Interviewer: The target is large ribosomal subunit protein uL18, with this sequence: MARKGREQMRKIRHKRVRKGVAGTAERPRLCVYRSLRHIIVQAIDDDAGVTLAYASSLEEDVNGGGAVIGAKEIGKRIAERLKEKGITQVVFDRGGYRYAGRVAALANSAREGGLQF

The starting minibinder is: QEDAAEYMYRNFAAQSRFFLENGPEVSPEKLAEMRALKARMMAEFKRVREEGGDMDKMMEIMVQFLRLQQQ

This is the structural model for those sequences.
Amino acid sequence: MARKGREQMRKIRHKRVRKGVAGTAERPRLCVYRSLRHIIVQAIDDDAGVTLAYASSLEEDVNGGGAVIGAKEIGKRIAERLKEKGITQVVFDRGGYRYAGRVAALANSAREGGLQF
Amino acid sequence: QEDAAEYMYRNFAAQSRFFLENGPEVSPEKLAEMRALKARMMAEFKRVREEGGDMDKMMEIMVQFLRLQQQ
Repeated sequence: MARKGREQMRKIRHKRVRKGVAGTAERPRLCVYRSLRHIIVQAIDDDAGVTLAYASSLEEDVNGGGAVIGAKEIGKRIAERLKEKGITQVVFDRGGYRYAGRVAALANSAREGGLQF
Repeated sequence: QEDAAEYMYRNFAAQSRFFLENGPEVSPEKLAEMRALKARMMAEFKRVREEGGDMDKMMEIMVQFLRLQQQ
């Protein structure tokens, strides 16, 4: 009769591992990657295993490259591209990044562009 | 940086595997290019993990793969 606690804790841990990051076609997962010279954002439908839209500092006319100015441009572009597909809600996946600097600049720009998260 | 490279590789590996196994059909040439990029990403991830360094090449490979997915 004490199996409630152990089994429920296992279910809670399982749910927490999946709850925070799963993207769908209607509410894709925004993933940000950054390196010394580059920044990429992609919107992932985890159910279909595809990227619905992406933007990167490797694209033409991204001033500032992977720096803060470029991150703002990339946030604007991903918002535009998702809105063209009728998508305004996303799940922001912070992965291993802190919500600061280039990541925050991208996220703030995406929100200004109309994404909700 | 170790967490960041692993995070990126996990997303790339899951998506590339799913797309190549279950995605829309693509030309044999595009399929071969995507498989080659997948192999290059695995090799580059191992180098970053084992030797350290930045993720610039992983980022470039990711963009090349994403471009092929869109046609």

Every judgment about binding here rests on computed structures and outcomes, not on measurements.

What does L66I+Q70M do in the binder's third helix?

Designer: It ranks about level with the starting design, which remains the parent. I66 keeps leucine's packing on target T51 and Y54 and adds Q42, while M70 still lies against Y54 and also reaches T51. This patch seems to tolerate other sizeable nonpolar side chains.

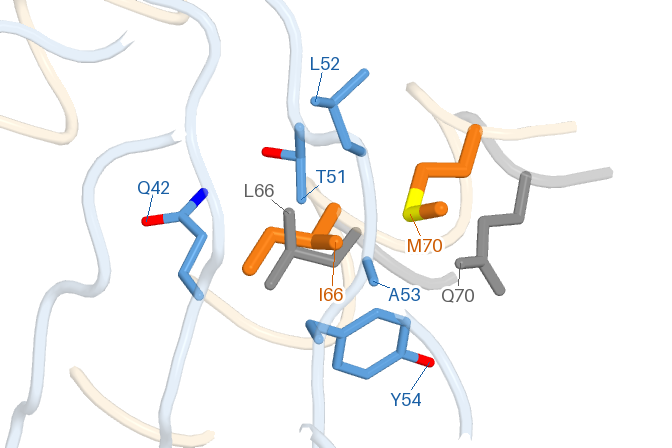
L66I+Q70M near target Q42, T51 and Y54, with old side chains gray, new ones orange and target residues blue. In every panel, a dashed line is a polar contact in that particular model; the text follows the consensus of the predictions, so the two can differ.

Interviewer: And Y7V, in the first helix?

Designer: Computed binding hardly moves, so the parent stays. The tyrosine packs against target C31, Y33, D93 and G95 and hydrogen-bonds to D93, whereas valine reaches only G95. The contacts don't explain why losing so much costs so little.

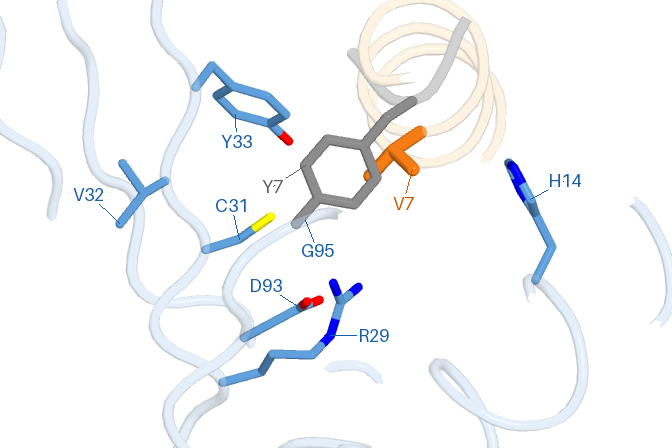
Y7V with target C31, Y33, D93 and G95.

Interviewer: What about D54S+D56I?

Designer: That variant ranks lower and is dropped. Binder D54, in a loop, only grazes target L36. D56, on the third helix, hydrogen-bonds to target S35 and the R37 backbone and forms a salt bridge with R37. Isoleucine can do none of that and merely rests on target H38. Position 56 is the likelier cause, though both changed together.

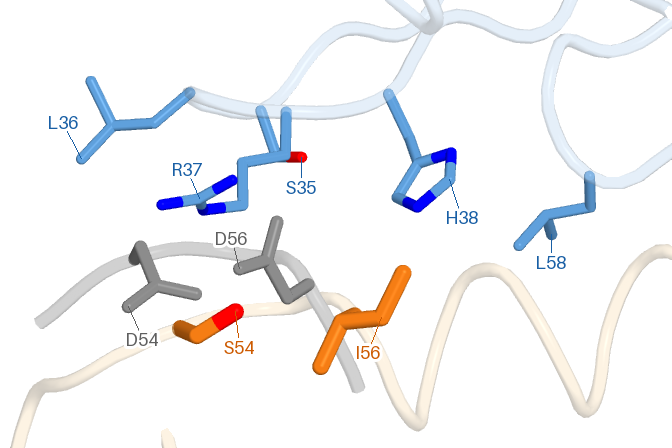
D54S+D56I beside target S35, L36, R37 and H38.

Interviewer: How does A4M+Q69T fare?

Designer: The modelled interface improves, and this becomes the parent. In the first helix, A4 sits on target Y97, while the longer methionine reaches Y33 and G96. In the third, threonine gives up Q69's faint contact with target T51. Methionine against an aromatic ring is a plausible gain, but neither substitution is tested alone.

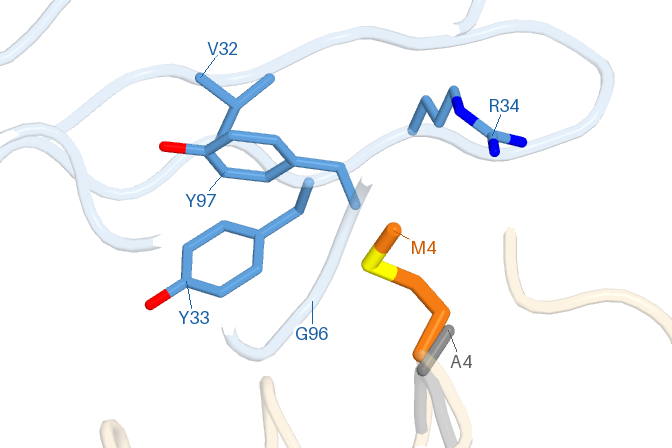
A4M near target Y33, G96 and Y97.

Interviewer: What happens with N11V?

Designer: Computed binding goes down sharply, so N11 stays. From the first helix, its amide hydrogen-bonds to target R29 and Y33, and it packs on I44. Valine is similar in size but has no polar group, and only brushes its neighbors. Binder Y7 also shifts from target D93 and G95 toward R16 and R29. I infer that the asparagine's hydrogen bonds help seat this helix.

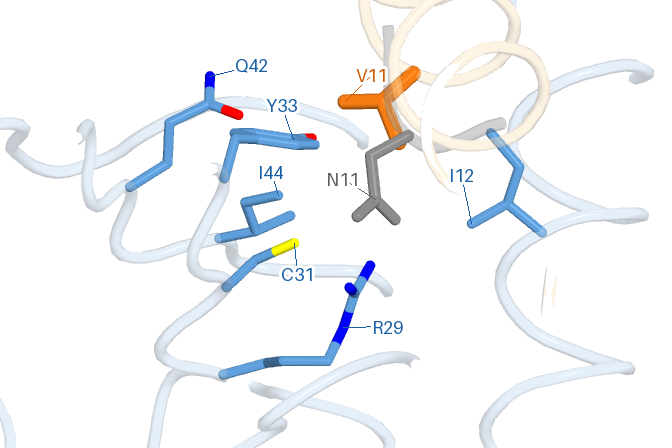
N11V among target R29, Y33, Q42 and I44.

Interviewer: And E60S+L66V, both in the third helix?

Designer: The modelled interaction gets weaker, and the parent is kept. E60 lightly touches target H38 and L58, and serine retains only the latter. V66 still packs on target T51 and Y54, but binder D56 loses its contacts with R37 and H38. The shorter side chains may support the helix less well, though I can't say which matters more.

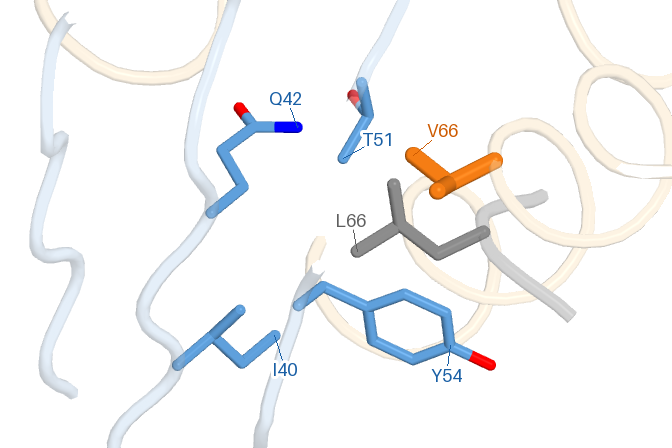
L66V with target I40, Q42, T51 and Y54.

Interviewer: What comes of Y7F+M59A?

Designer: It ranks higher, and both substitutions are carried forward. Without the hydroxyl, F7 loses the hydrogen bond to target D93, but it keeps most of the ring's packing and trades G96 for Y97. On the third helix, M59 spreads across target Y33 to S35 and H38 to I40, while alanine meets only H38. Binder D56 gains packing on target L36, and E60 on H38. Perhaps removing bulk lets that helix settle closer, but the credit belongs to the pair.

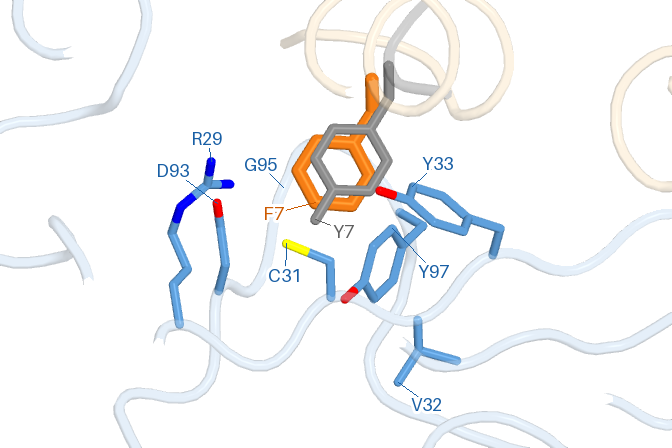
Y7F against target C31, Y33, D93, G95 and Y97.

Interviewer: How about D56Q?

Designer: The modelled interface deteriorates, so aspartate stays. Glutamine preserves hydrogen bonds to target S35 and the R37 backbone, but loses the R37 salt bridge, the bond to the L36 backbone and the packing on H38. Binder E60 lets go of H38 too. Together with the isoleucine variant, this suggests the target loop prefers a short, negatively charged side chain.

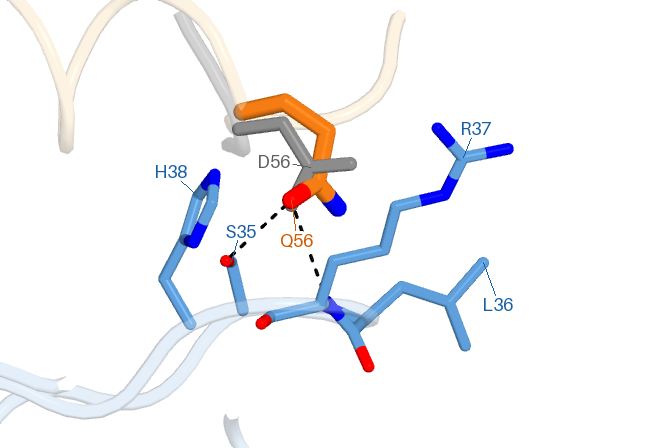
D56Q beside target S35, L36, R37 and H38.

Interviewer: What does Q64E do?

Designer: The ranking is essentially unchanged, and so is the parent. Neither side chain at this third-helix position makes a lasting contact with the target, so the added charge probably has little to act on.

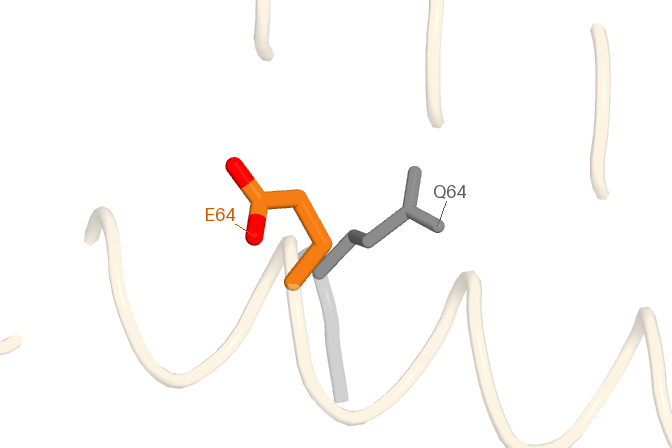
Q64E, with no target residue close enough to be drawn.

Interviewer: And E2R, near the binder's N-terminus?

Designer: Computed binding holds about steady, and it isn't adopted. E2 only skims target G95, G96 and Y97, and arginine finds no steady partner. Charge seems to matter little at this position.

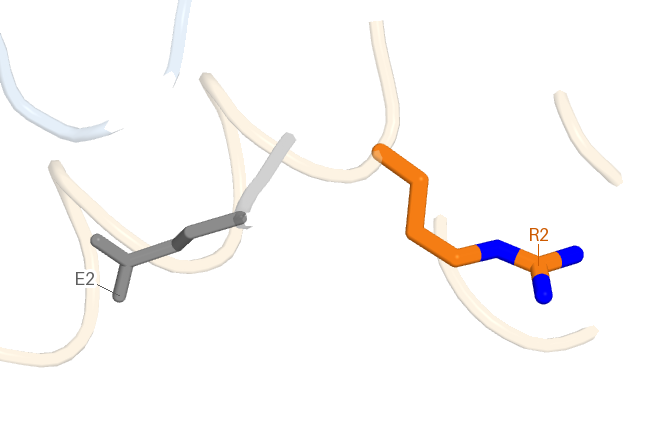
E2R, with the old binder laid onto the new pose and no target residue close enough to be drawn.

Interviewer: What about Q15D, in the first helix?

Designer: The modelled interaction gets stronger, making this the new parent. Glutamine hydrogen-bonds to target Q42, T51 and the V50 backbone and packs on I44. Aspartate exchanges those for salt bridges with target R16 and R29, which apparently outweigh the like charge of nearby target D46. Other contacts adjust as well. Binder N11 switches its hydrogen bond from target R29 to R16 and packs on Y33, binder F7 leaves target C31, and the backbone of binder E2 bonds to that of target Y97.

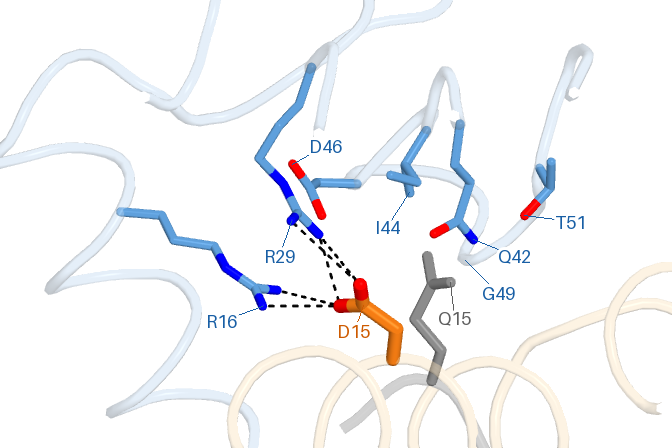
Q15D with target R16, R29, Q42, D46 and T51.

Interviewer: How does P24A turn out?

Designer: It ranks lower, so proline is retained. P24, in the loop after the first helix, just grazes target V50, and alanine makes no steady contact. Further off, binder N11 returns from target R16 to R29, and the backbone bond between binder E2 and target Y97 disappears. Proline's rigidity may help position the helix, since its own contact explains little.

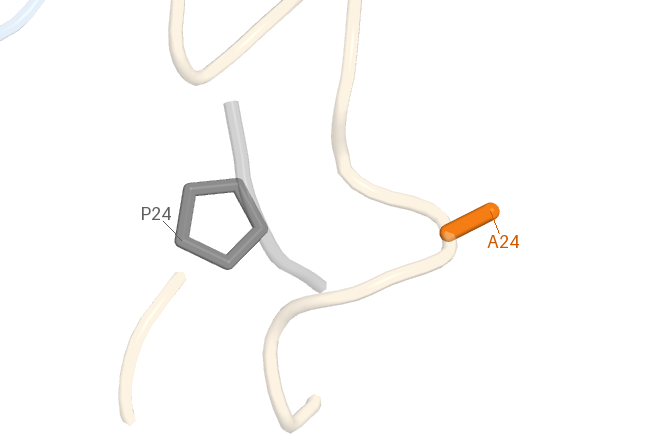
P24A, with the old binder laid onto the new pose and no target residue close enough to be drawn.

Interviewer: And E21L+D54E?

Designer: Computed binding goes down, and the parent stands. Late in the first helix, E21 brushes target G5 and M9, while leucine brushes Q8. Either acid at binder position 54 packs on target L36. These small local differences don't account for the drop, though binder N11 again loses target R16, and binder E2 its backbone bond to Y97.

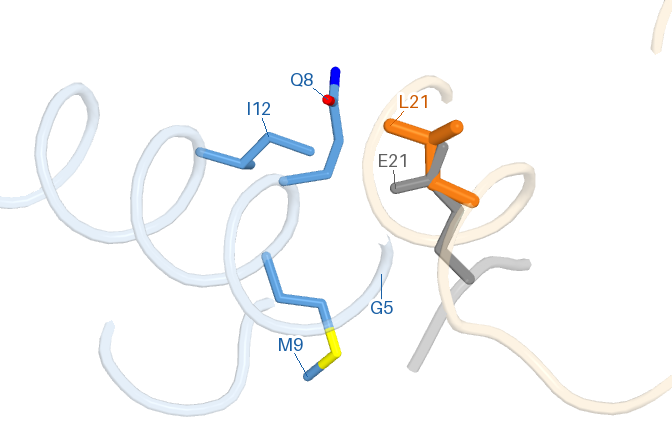
E21L near target G5, Q8, M9 and I12.

Interviewer: What happens with F19K+N22D?

Designer: The modelled interface deteriorates badly, and the variant is discarded. Toward the end of the first helix, F19 packs on target V50 and N22 lightly touches A48. Neither charged replacement holds a contact. The pose shifts, with binder M4 leaving target R34 and Y97 while binder M55 and A59 move onto Y33. Charges probably suit this nonpolar patch poorly, though their separate effects are unknown.

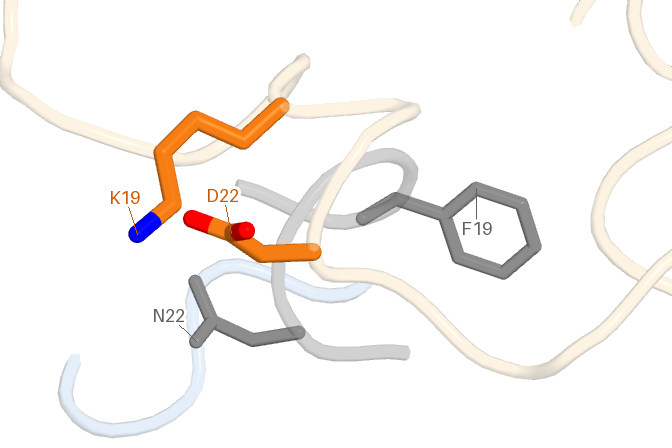
F19K+N22D, with the old binder laid onto the new pose and no target residue close enough to be drawn.

Interviewer: And N22Y+P24I?

Designer: This ranks far below the parent, which is kept. The light contacts with target A48 and V50 vanish despite the larger side chains, and the pose shifts in much the same way. Every variant touching binder position 22 or 24 ranks lower, so the shape of this turn may matter more than its contacts.

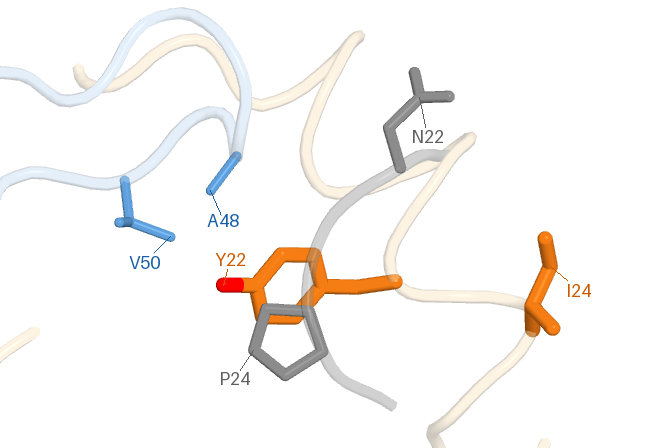
N22Y+P24I near target A48 and V50.

Interviewer: What does F7L+R17K do to the first helix?

Designer: The modelled interaction gets much weaker, so neither is kept. Leucine holds on to target Y33 and Y97 but loses D93 and G95. R17 packs on target G5 and M9 and hydrogen-bonds to Q8, and lysine keeps none of this despite having the same charge. Since valine at position 7 is tolerated in an earlier parent, I can't simply blame the missing ring. Losing arginine's broad hydrogen-bonding group may matter as well.

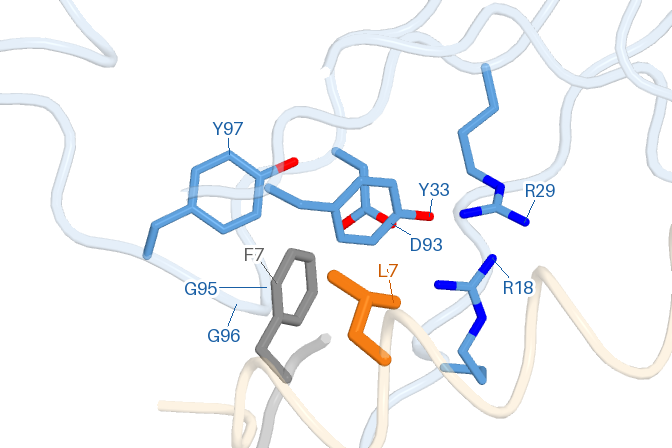
F7L with target Y33, D93, G95 and Y97.

Interviewer: How does L66R+Q70D fare?

Designer: Computed binding goes down steeply, and the parent is unchanged. L66 packs on target Q42, T51 and Y54, while Q70 lies on Y54 and hydrogen-bonds to the T51 backbone. The variant has no reliably predicted placement, so I can't describe new contacts. Given that L66I+Q70M is tolerated, burying charge here is the likely problem.

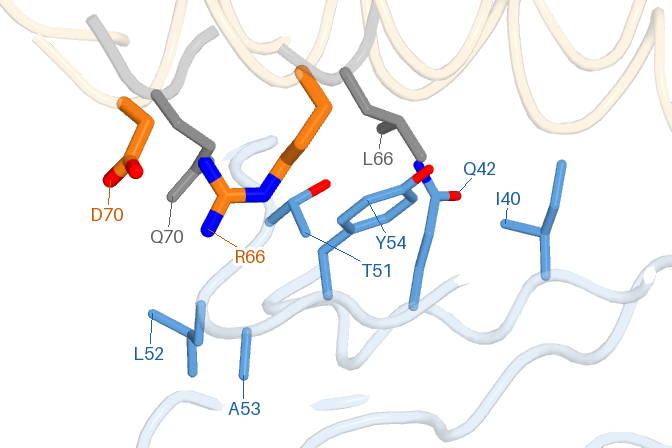
L66R+Q70D with target Q42, T51 and Y54.

Interviewer: Which design is best overall?

Designer: The one carrying A4M+Y7F+Q15D+M59A+Q69T. It ranks far higher than the start, and its interface is predicted with confidence. Its sequence is: QEDMAEFMYRNFAADSRFFLENGPEVSPEKLAEMRALKARMMAEFKRVREEGGDMDKMAEIMVQFLRLTQQ

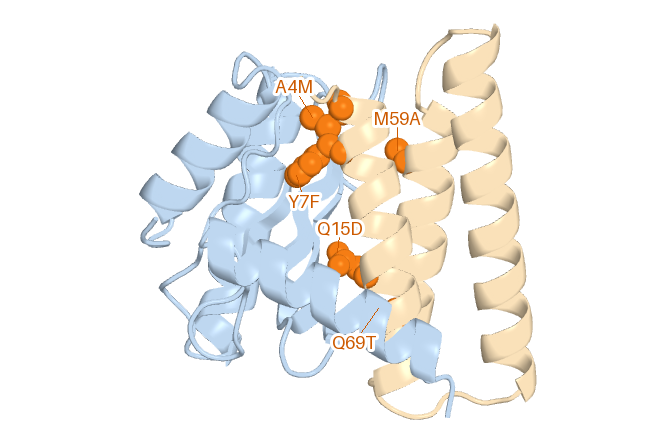
The whole final complex, with the target pale blue, the binder pale orange and side chains that differ from the start as orange spheres.

Interviewer: So what does this target want from a binder?

Designer: On the first helix, the predictions favor aspartate at 15 facing target R16 and R29, and asparagine at 11 bonding to target R16 and Y33. Binder M4, F7 and M8 cover target Y33 and its surroundings, although the evidence for needing a ring at 7 is mixed. Binder R17 and F18 meet the target's N-terminal helix, and F19 rests on target V50.

On the third helix, they favor aspartate at 56 against the target's S35 to H38 stretch, with E60 beside H38 and room for alanine at 59. Nonpolar binder M62, V63 and L66 line the surface around target I40 and Y54, with an uncharged residue at 70. Binder positions 2 and 64 tolerate changes of charge.

The predictions argue against removing the polar group at binder position 11 or the negative charge at 56, and against disturbing the turn at N22 and P24. They also disfavor charged pairs at 19 and 22 or at 66 and 70, although variants with paired substitutions leave each residue's share uncertain.